# Mutating a nanobody against cobalamin adenosyltransferase

The target was a cobalamin adenosyltransferase from Pseudomonadota. The modelled site was a mostly helical surface rich in alanine, with a leucine, an arginine, several glutamates and a few adjoining loop residues. All structures and binding effects here were computed, and none was measured.

Target sequence: MATLSLTDARARIDRAIAAAEALNVACSIAVVGPTGDLVSFVRQDTAMSGSAELAINKAFTAQIFNTRTDALATLAQPGAELFGIQHSHGGRIVVFGGGVPIRFEGETIGAIGVSGGSVAEDVAIAEAGAVQMLGRSRTG

Starting nanobody: QLQLVESGGGLVQAGGSMRLSCAASRNIAKLPMGWHRQAPGKQRELVAKILIDFPTYADSVKGRFTISRDNTKNTVYLQMNSLKVEDTAVYYCAALSRSEGLVYWGQGTQVTVSS

In silico complex, binder last:
Amino acid sequence: MATLSLTDARARIDRAIAAAEALNVACSIAVVGPTGDLVSFVRQDTAMSGSAELAINKAFTAQIFNTRTDALATLAQPGAELFGIQHSHGGRIVVFGGGVPIRFEGETIGAIGVSGGSVAEDVAIAEAGAVQMLGRSRTG
Amino acid sequence: QLQLVESGGGLVQAGGSMRLSCAASRNIAKLPMGWHRQAPGKQRELVAKILIDFPTYADSVKGRFTISRDNTKNTVYLQMNSLKVEDTAVYYCAALSRSEGLVYWGQGTQVTVSS
């Protein structure tokens, strides 16, 4: 089973923080491992308190469903097949953007969740932290 | 590597207008882009950002500044109207590369507003 180290999780949070600062967004950022368990979490100084649990739950949702939370949102709209999924897992399922799987060599090894800006900003920040970082050195 | 080059800065009289340009070395159509500024002795602050096609502004510049993007030229603009002395700063262009997870910065362009 592929794993996500604390060192990797912290590096990913640092990238997300840089993205958040570039967008002037104060947010909470969470990284979960392959089991959906929390590995690392930060809350930027002025991030609203509601962002903390949302970031954790976005990461959890993205991991356990192996999908971005914005993609899950489409399936969870009123009248869609998965409407009501947000009530699963004790209400932890988040059906709007900001949760992104972390992939390595085609496998999901964890996920990152971000909350604090607009949904589009949260997605961009989460993507910055989710990018595969173990690529090869420059070959040129 | 994404290169960003700012241009268009200089000296302008208060009440005047100026347009800054940020030329990118490759396609920026999907990138979050922004303008930041840093006045002497102050921290760098966001002035304007554009996420895809949705602009957002700092309160201090709302109604006076406009950010726009020309994807055919890989260029982001900052139109600055009704300039004030407190707008004097070095202005930096920034881009978030979503594929690399990195923020790129230009070297900056000086804007000086005289009273």

Numbering runs sequentially along each chain and follows no antibody scheme.

## Lys49Ala

The first design put alanine in place of the binder's Lys49, in CDR2. The lysine formed a salt bridge with target Glu121, lay against target Leu23 and hydrogen-bonded to its backbone. The prediction came out far worse than for the starting design. No reliable complex emerged, probably because a methyl group offers neither lysine's reach nor its charge.

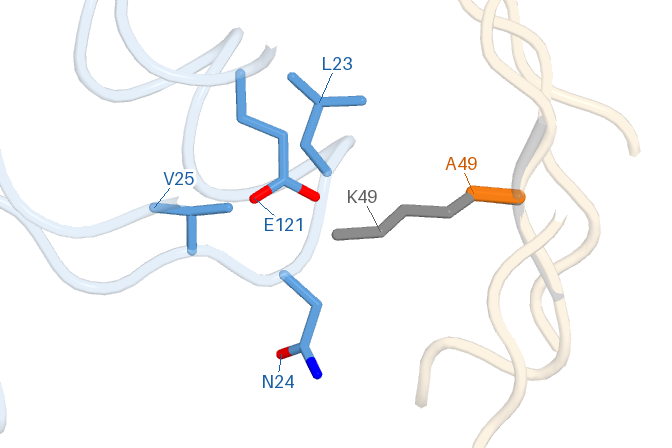
Lys49Ala overlaid on the earlier pose, with the old side chain gray, the new one orange, and target Leu23 and Glu121 blue. The close-ups each come from a single predicted structure, whose polar contacts are dashed; only those that persist from model to model count as bonds in the text.

## Arg98Asn

In the binder's CDR3, Arg98 paired with target Glu127 but also sat near the like charge of target Arg68. With asparagine there, the nanobody was predicted to bind much more loosely than the start. Its placement was uncertain, suggesting that any relief from repulsion did not repay the lost salt bridge.

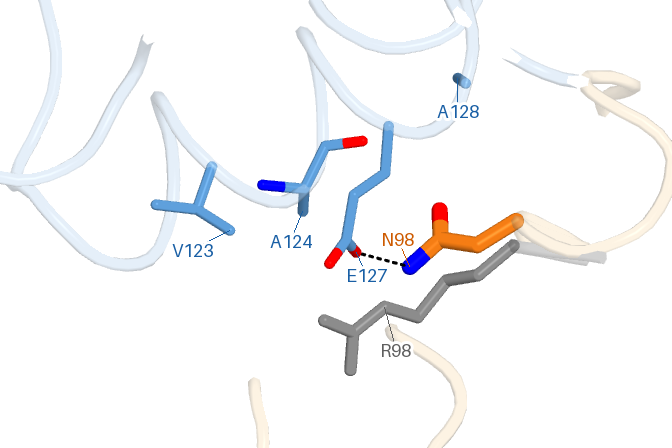
Arg98Asn beside target Ala124 and Glu127.

## Arg98Tyr

This design exchanged the same arginine, the partner of target Glu127, for tyrosine. Once the mutation was made, the computed interaction was badly undermined relative to the start. There was no dependable pose to inspect, but a rigid ring may fit poorly where arginine could bend.

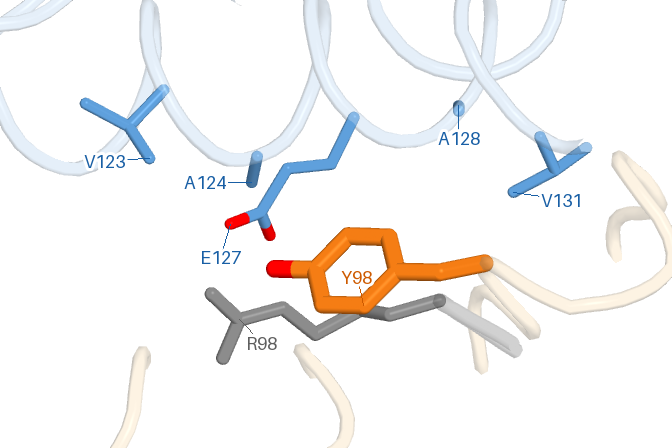
Arg98Tyr with target Ala124, Glu127 and Val131.

## Gly101Val

Gly101 in CDR3 only grazed target Arg15, Ala128 and Val131. The valine variant was predicted to perform far worse than the start, and it could not be placed with confidence. Glycine allows close approaches and backbone angles that valine does not, and the loop may have needed either.

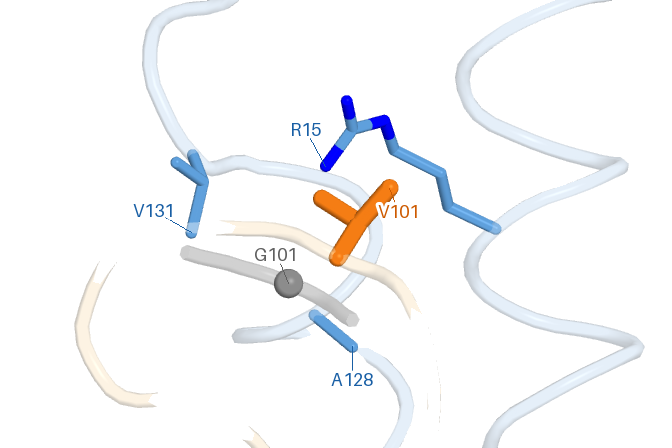
Gly101Val overlaid on the earlier pose near target Arg15, Ala128 and Val131.

## Arg98Leu

Here leucine replaced binder Arg98 and its charge pairing with target Glu127. With leucine installed, the nanobody was expected to be a far poorer binder than the start. No convincing pose resulted, so hydrophobicity alone apparently could not stand in for the salt bridge.

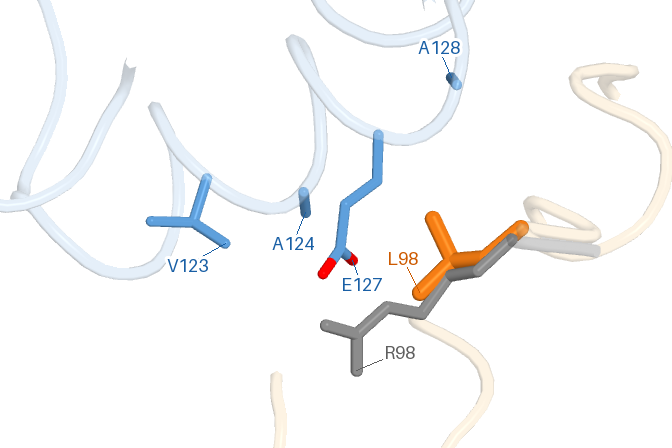
Arg98Leu next to target Ala124, Glu127 and Ala128.

## Arg98His

Histidine, a mostly neutral ring, came next in place of the arginine that bridged to target Glu127. Versus the start, predicted binding was much weaker. The complex was again poorly defined, perhaps because the ring gave up the charge without providing a close fit.

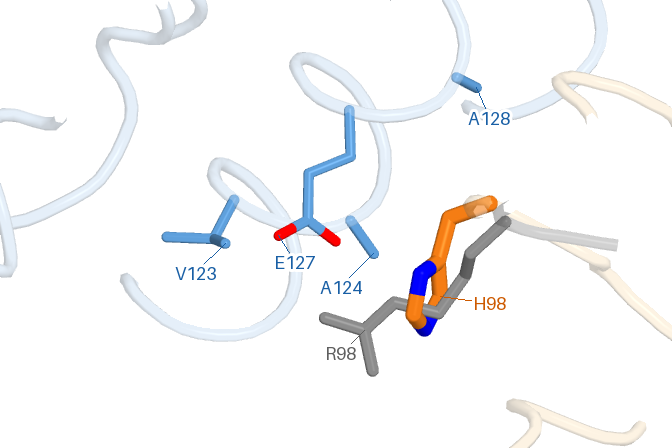
Arg98His alongside target Val123, Ala124 and Glu127.

## Leu51Met

The binder's Leu51, in CDR2, rested against target Ala120 and Glu121. Changing it to methionine gave a better prediction than the start, making this the best design so far. Met51 kept both contacts and also reached target Leu23. Its longer, unbranched chain probably followed the shallow surface more easily.

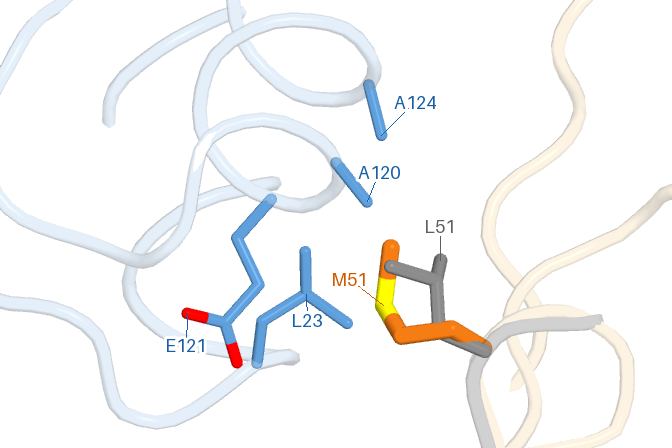
Leu51Met among target Leu23, Ala120 and Glu121.

## Arg98Thr

In the Met51 design, binder Arg98 still formed its salt bridge with target Glu127. The threonine variant was predicted to bind more tightly than that design and was carried forward.

Thr98 nestled against target Ala124 and Glu127. Elsewhere, binder Leu96 gained contact with target Leu23, and the backbone of binder Gly101 gained a hydrogen bond to target Arg15. The salt bridge was therefore dispensable in this background. A compact, branched residue may have let CDR3 settle in a way that the earlier replacements, tested without Met51, did not.

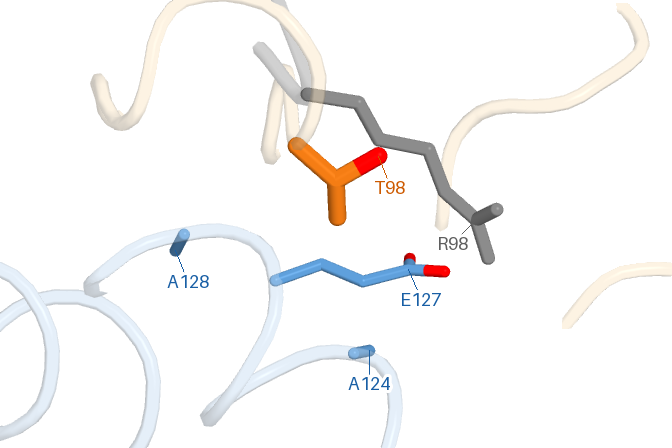
Arg98Thr facing target Ala124, Glu127 and Ala128.

## Thr98Val

Binder Thr98, which touched target Ala124 and Glu127, became valine, effectively trading a hydroxyl for a methyl. That swap weakened the modelled interaction relative to the best design so far, so threonine stayed. Valine touched the same two residues, leaving the difference unexplained by contacts. A hydroxyl may simply be more comfortable beside a glutamate.

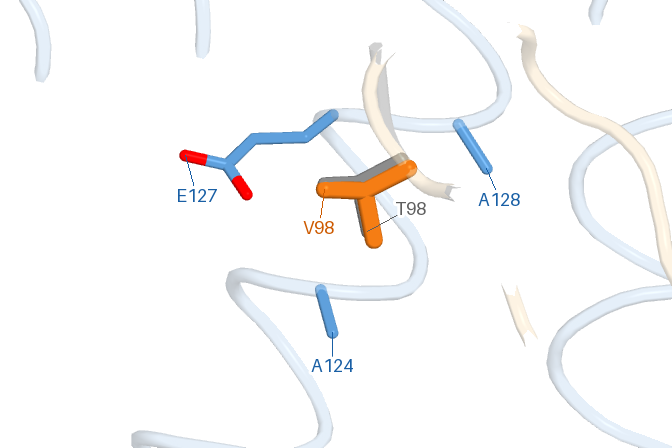
Thr98Val beside target Ala124 and Glu127.

## Leu96His

Leu96 in CDR3 covered target Ala19, Leu23 and Ala124. The histidine variant performed far worse in the predictions than the best design so far and had no trustworthy pose. Those target side chains offer no hydrogen-bonding partners, so burying a polar ring against them was probably costly.

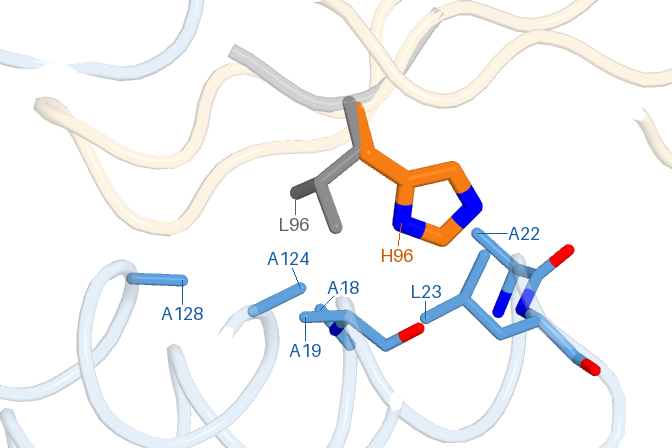
Leu96His overlaid on the earlier pose with target Ala19, Leu23 and Ala124.

## Pro32Ile

Pro32 in CDR1 made only glancing contact with target Leu23 and Ala124. With isoleucine in its place, the nanobody was predicted to be a better binder than the best design so far, and the mutation was kept.

Ile32 pressed against target Leu23, while binder Met51 lost its contact with that residue. Isoleucine may have covered the leucine more effectively, although removing proline could also have relaxed the backbone.

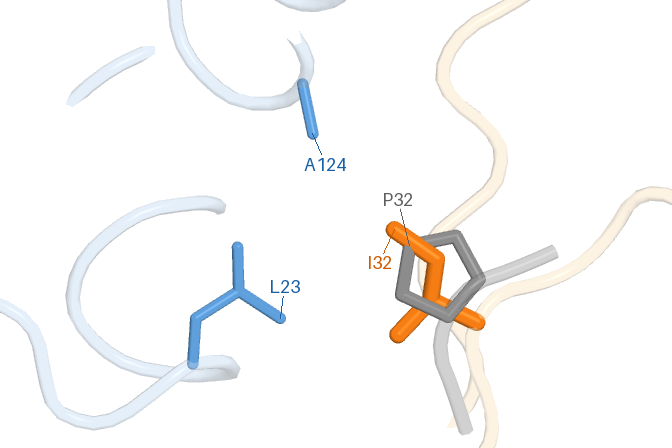
Pro32Ile near target Leu23 and Ala124.

## Gly101Arg

At this stage, binder Gly101 hydrogen-bonded through its backbone to target Arg15. Compared with the best design so far, arginine here gave much weaker predicted binding. No clear binding mode emerged. Repulsion from Arg15 may have contributed, but neutral valine had also fared badly, which pointed toward crowding or backbone strain.

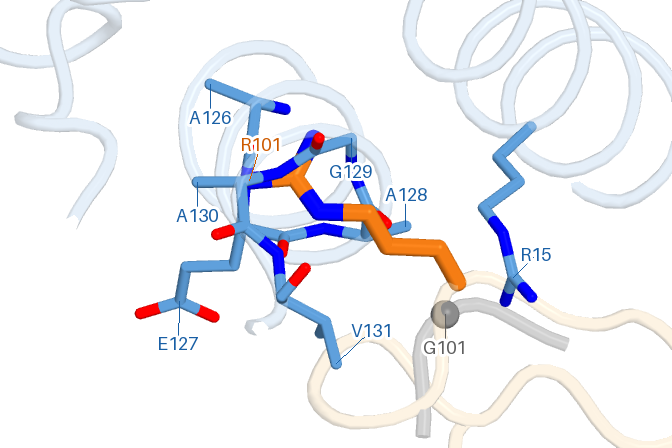
Gly101Arg overlaid on the earlier pose near target Arg15, Glu127 and Val131.

## Leu96Thr

Binder Leu96, now in contact with target Ala19 and Leu23, was shortened to threonine. The computed result was far worse than for the best design so far, with no settled pose. Together with the histidine result, this suggested that the patch needed leucine's nonpolar bulk and reach.

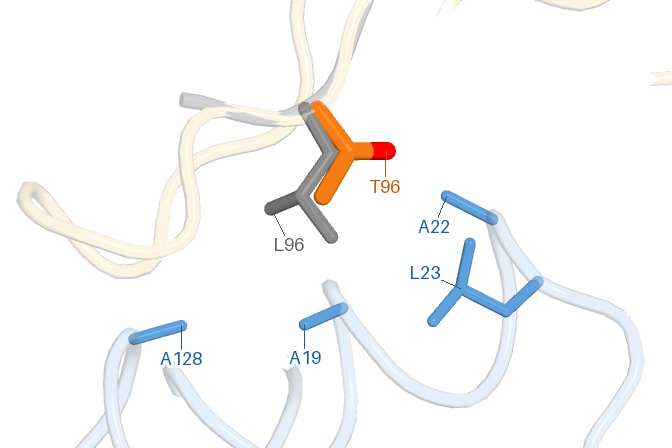
Leu96Thr overlaid on the earlier pose beside target Ala19, Ala22 and Leu23.

## Lys49Val

Binder Lys49 still engaged target Glu121 and Leu23, including the latter's backbone. With valine there, the nanobody was predicted to bind far more loosely than the best design so far and could not be reliably positioned. Valine, like alanine, lacks the amino group, so the salt bridge and hydrogen bond were the likely losses.

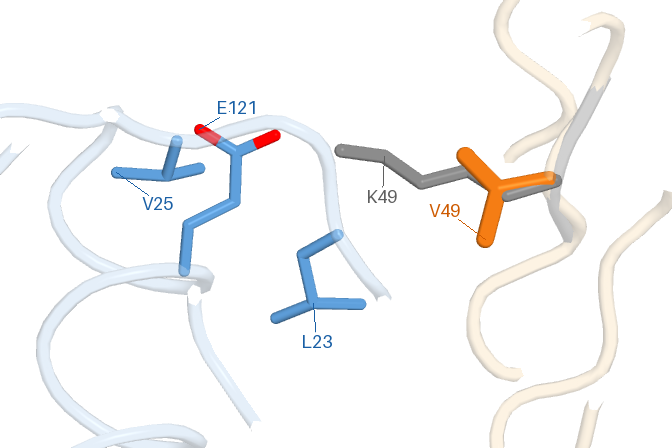
Lys49Val overlaid on the earlier pose with target Leu23, Val25 and Glu121.

## Phe54Lys

Phe54 in CDR2 had no consistent contact with the target. Once it became lysine, the predicted interaction was stronger than in the best design so far, and the mutation was retained.

Lys54 made no lasting contact either, so the contacts did not explain the gain. Replacing a possibly exposed aromatic ring, or adding positive charge toward a site with several glutamates, might have helped.

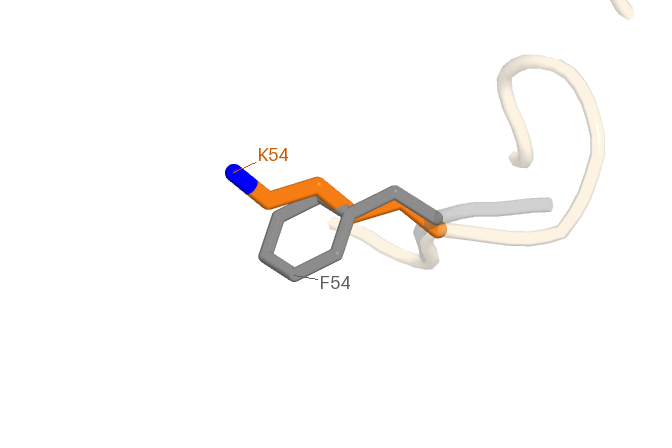
Phe54Lys, with no target residue close enough to be drawn.

## Gly101Val revisited

Valine was tried again at binder Gly101, which in the Lys54 design just brushed target Arg15, Ala128 and Val131. The variant was predicted to perform far worse than the best design so far and again lacked a credible pose. The intervening mutations had apparently not eased the need for glycine.

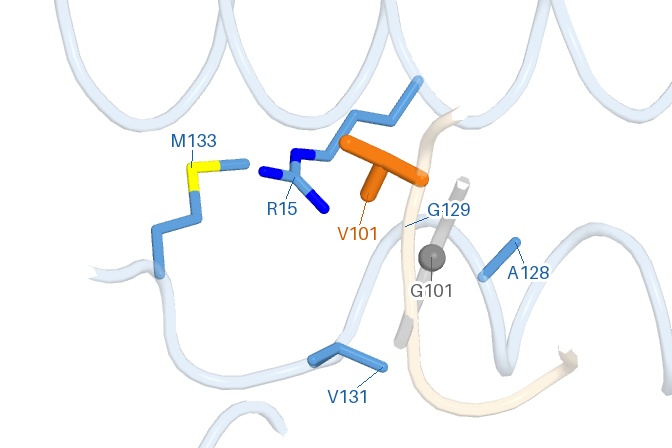
Gly101Val overlaid on the earlier pose among target Arg15, Ala128, Val131 and Met133.

## Thr98Leu

Binder Thr98, by now resting on target Ala124 alone, was changed to leucine. This nanobody was expected to be a much poorer binder than the best design so far. Leu98 still touched Ala124, so the contacts gave no explanation, though its extra bulk may have kept the loop from seating well.

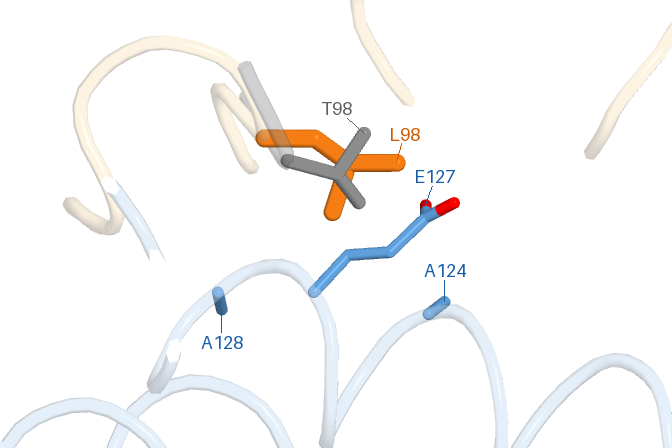
Thr98Leu next to target Ala124, Glu127 and Ala128.

## What this target wants from a binder

The best design overall combined Pro32Ile/Leu51Met/Phe54Lys/Arg98Thr. It ranked far above the start in the predictions and had a confidently modelled interface.

Final sequence: QLQLVESGGGLVQAGGSMRLSCAASRNIAKLIMGWHRQAPGKQRELVAKIMIDKPTYADSVKGRFTISRDNTKNTVYLQMNSLKVEDTAVYYCAALSTSEGLVYWGQGTQVTVSS

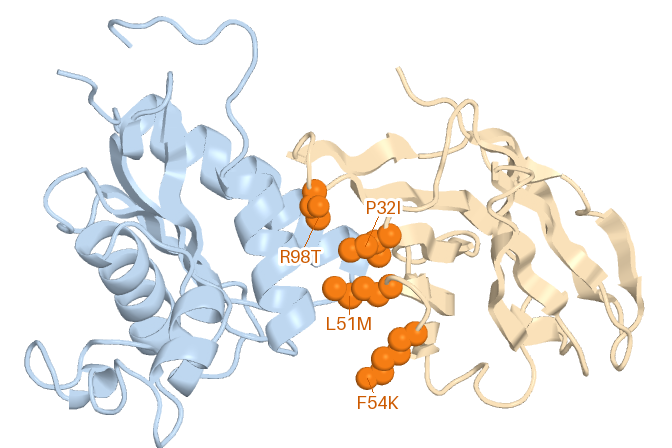
The whole final complex, with the target pale blue, the binder pale orange and the side chains that differ from the start as orange spheres.

The predictions favored nonpolar side chains over the target's alanine-rich helices. Binder Leu96 covered target Ala19 and Leu23, binder Ile32 also met Leu23, and binder Met51 lay on target Ala120 and Glu121. Beside them, binder Lys49 supplied a polar anchor to target Glu121 and the Leu23 backbone. Small, polar threonine did best at position 98, and lysine was preferred to phenylalanine at position 54, outside the direct contacts.

Other contacts were never varied, so their preferences remained unknown. Binder Val103 touched target Ala18 and Ala22, framework His36 and Leu46 met target Ala22 and Asn24 respectively, and the backbone of binder Glu100 hydrogen-bonded to target Arg15.

The predictions argued against short nonpolar replacements for the binder's Lys49, polar ones for Leu96, and adding a bulky side chain at Gly101. At position 98, they disfavored rings, asparagine and leucine, and even the similarly shaped valine fell short of threonine.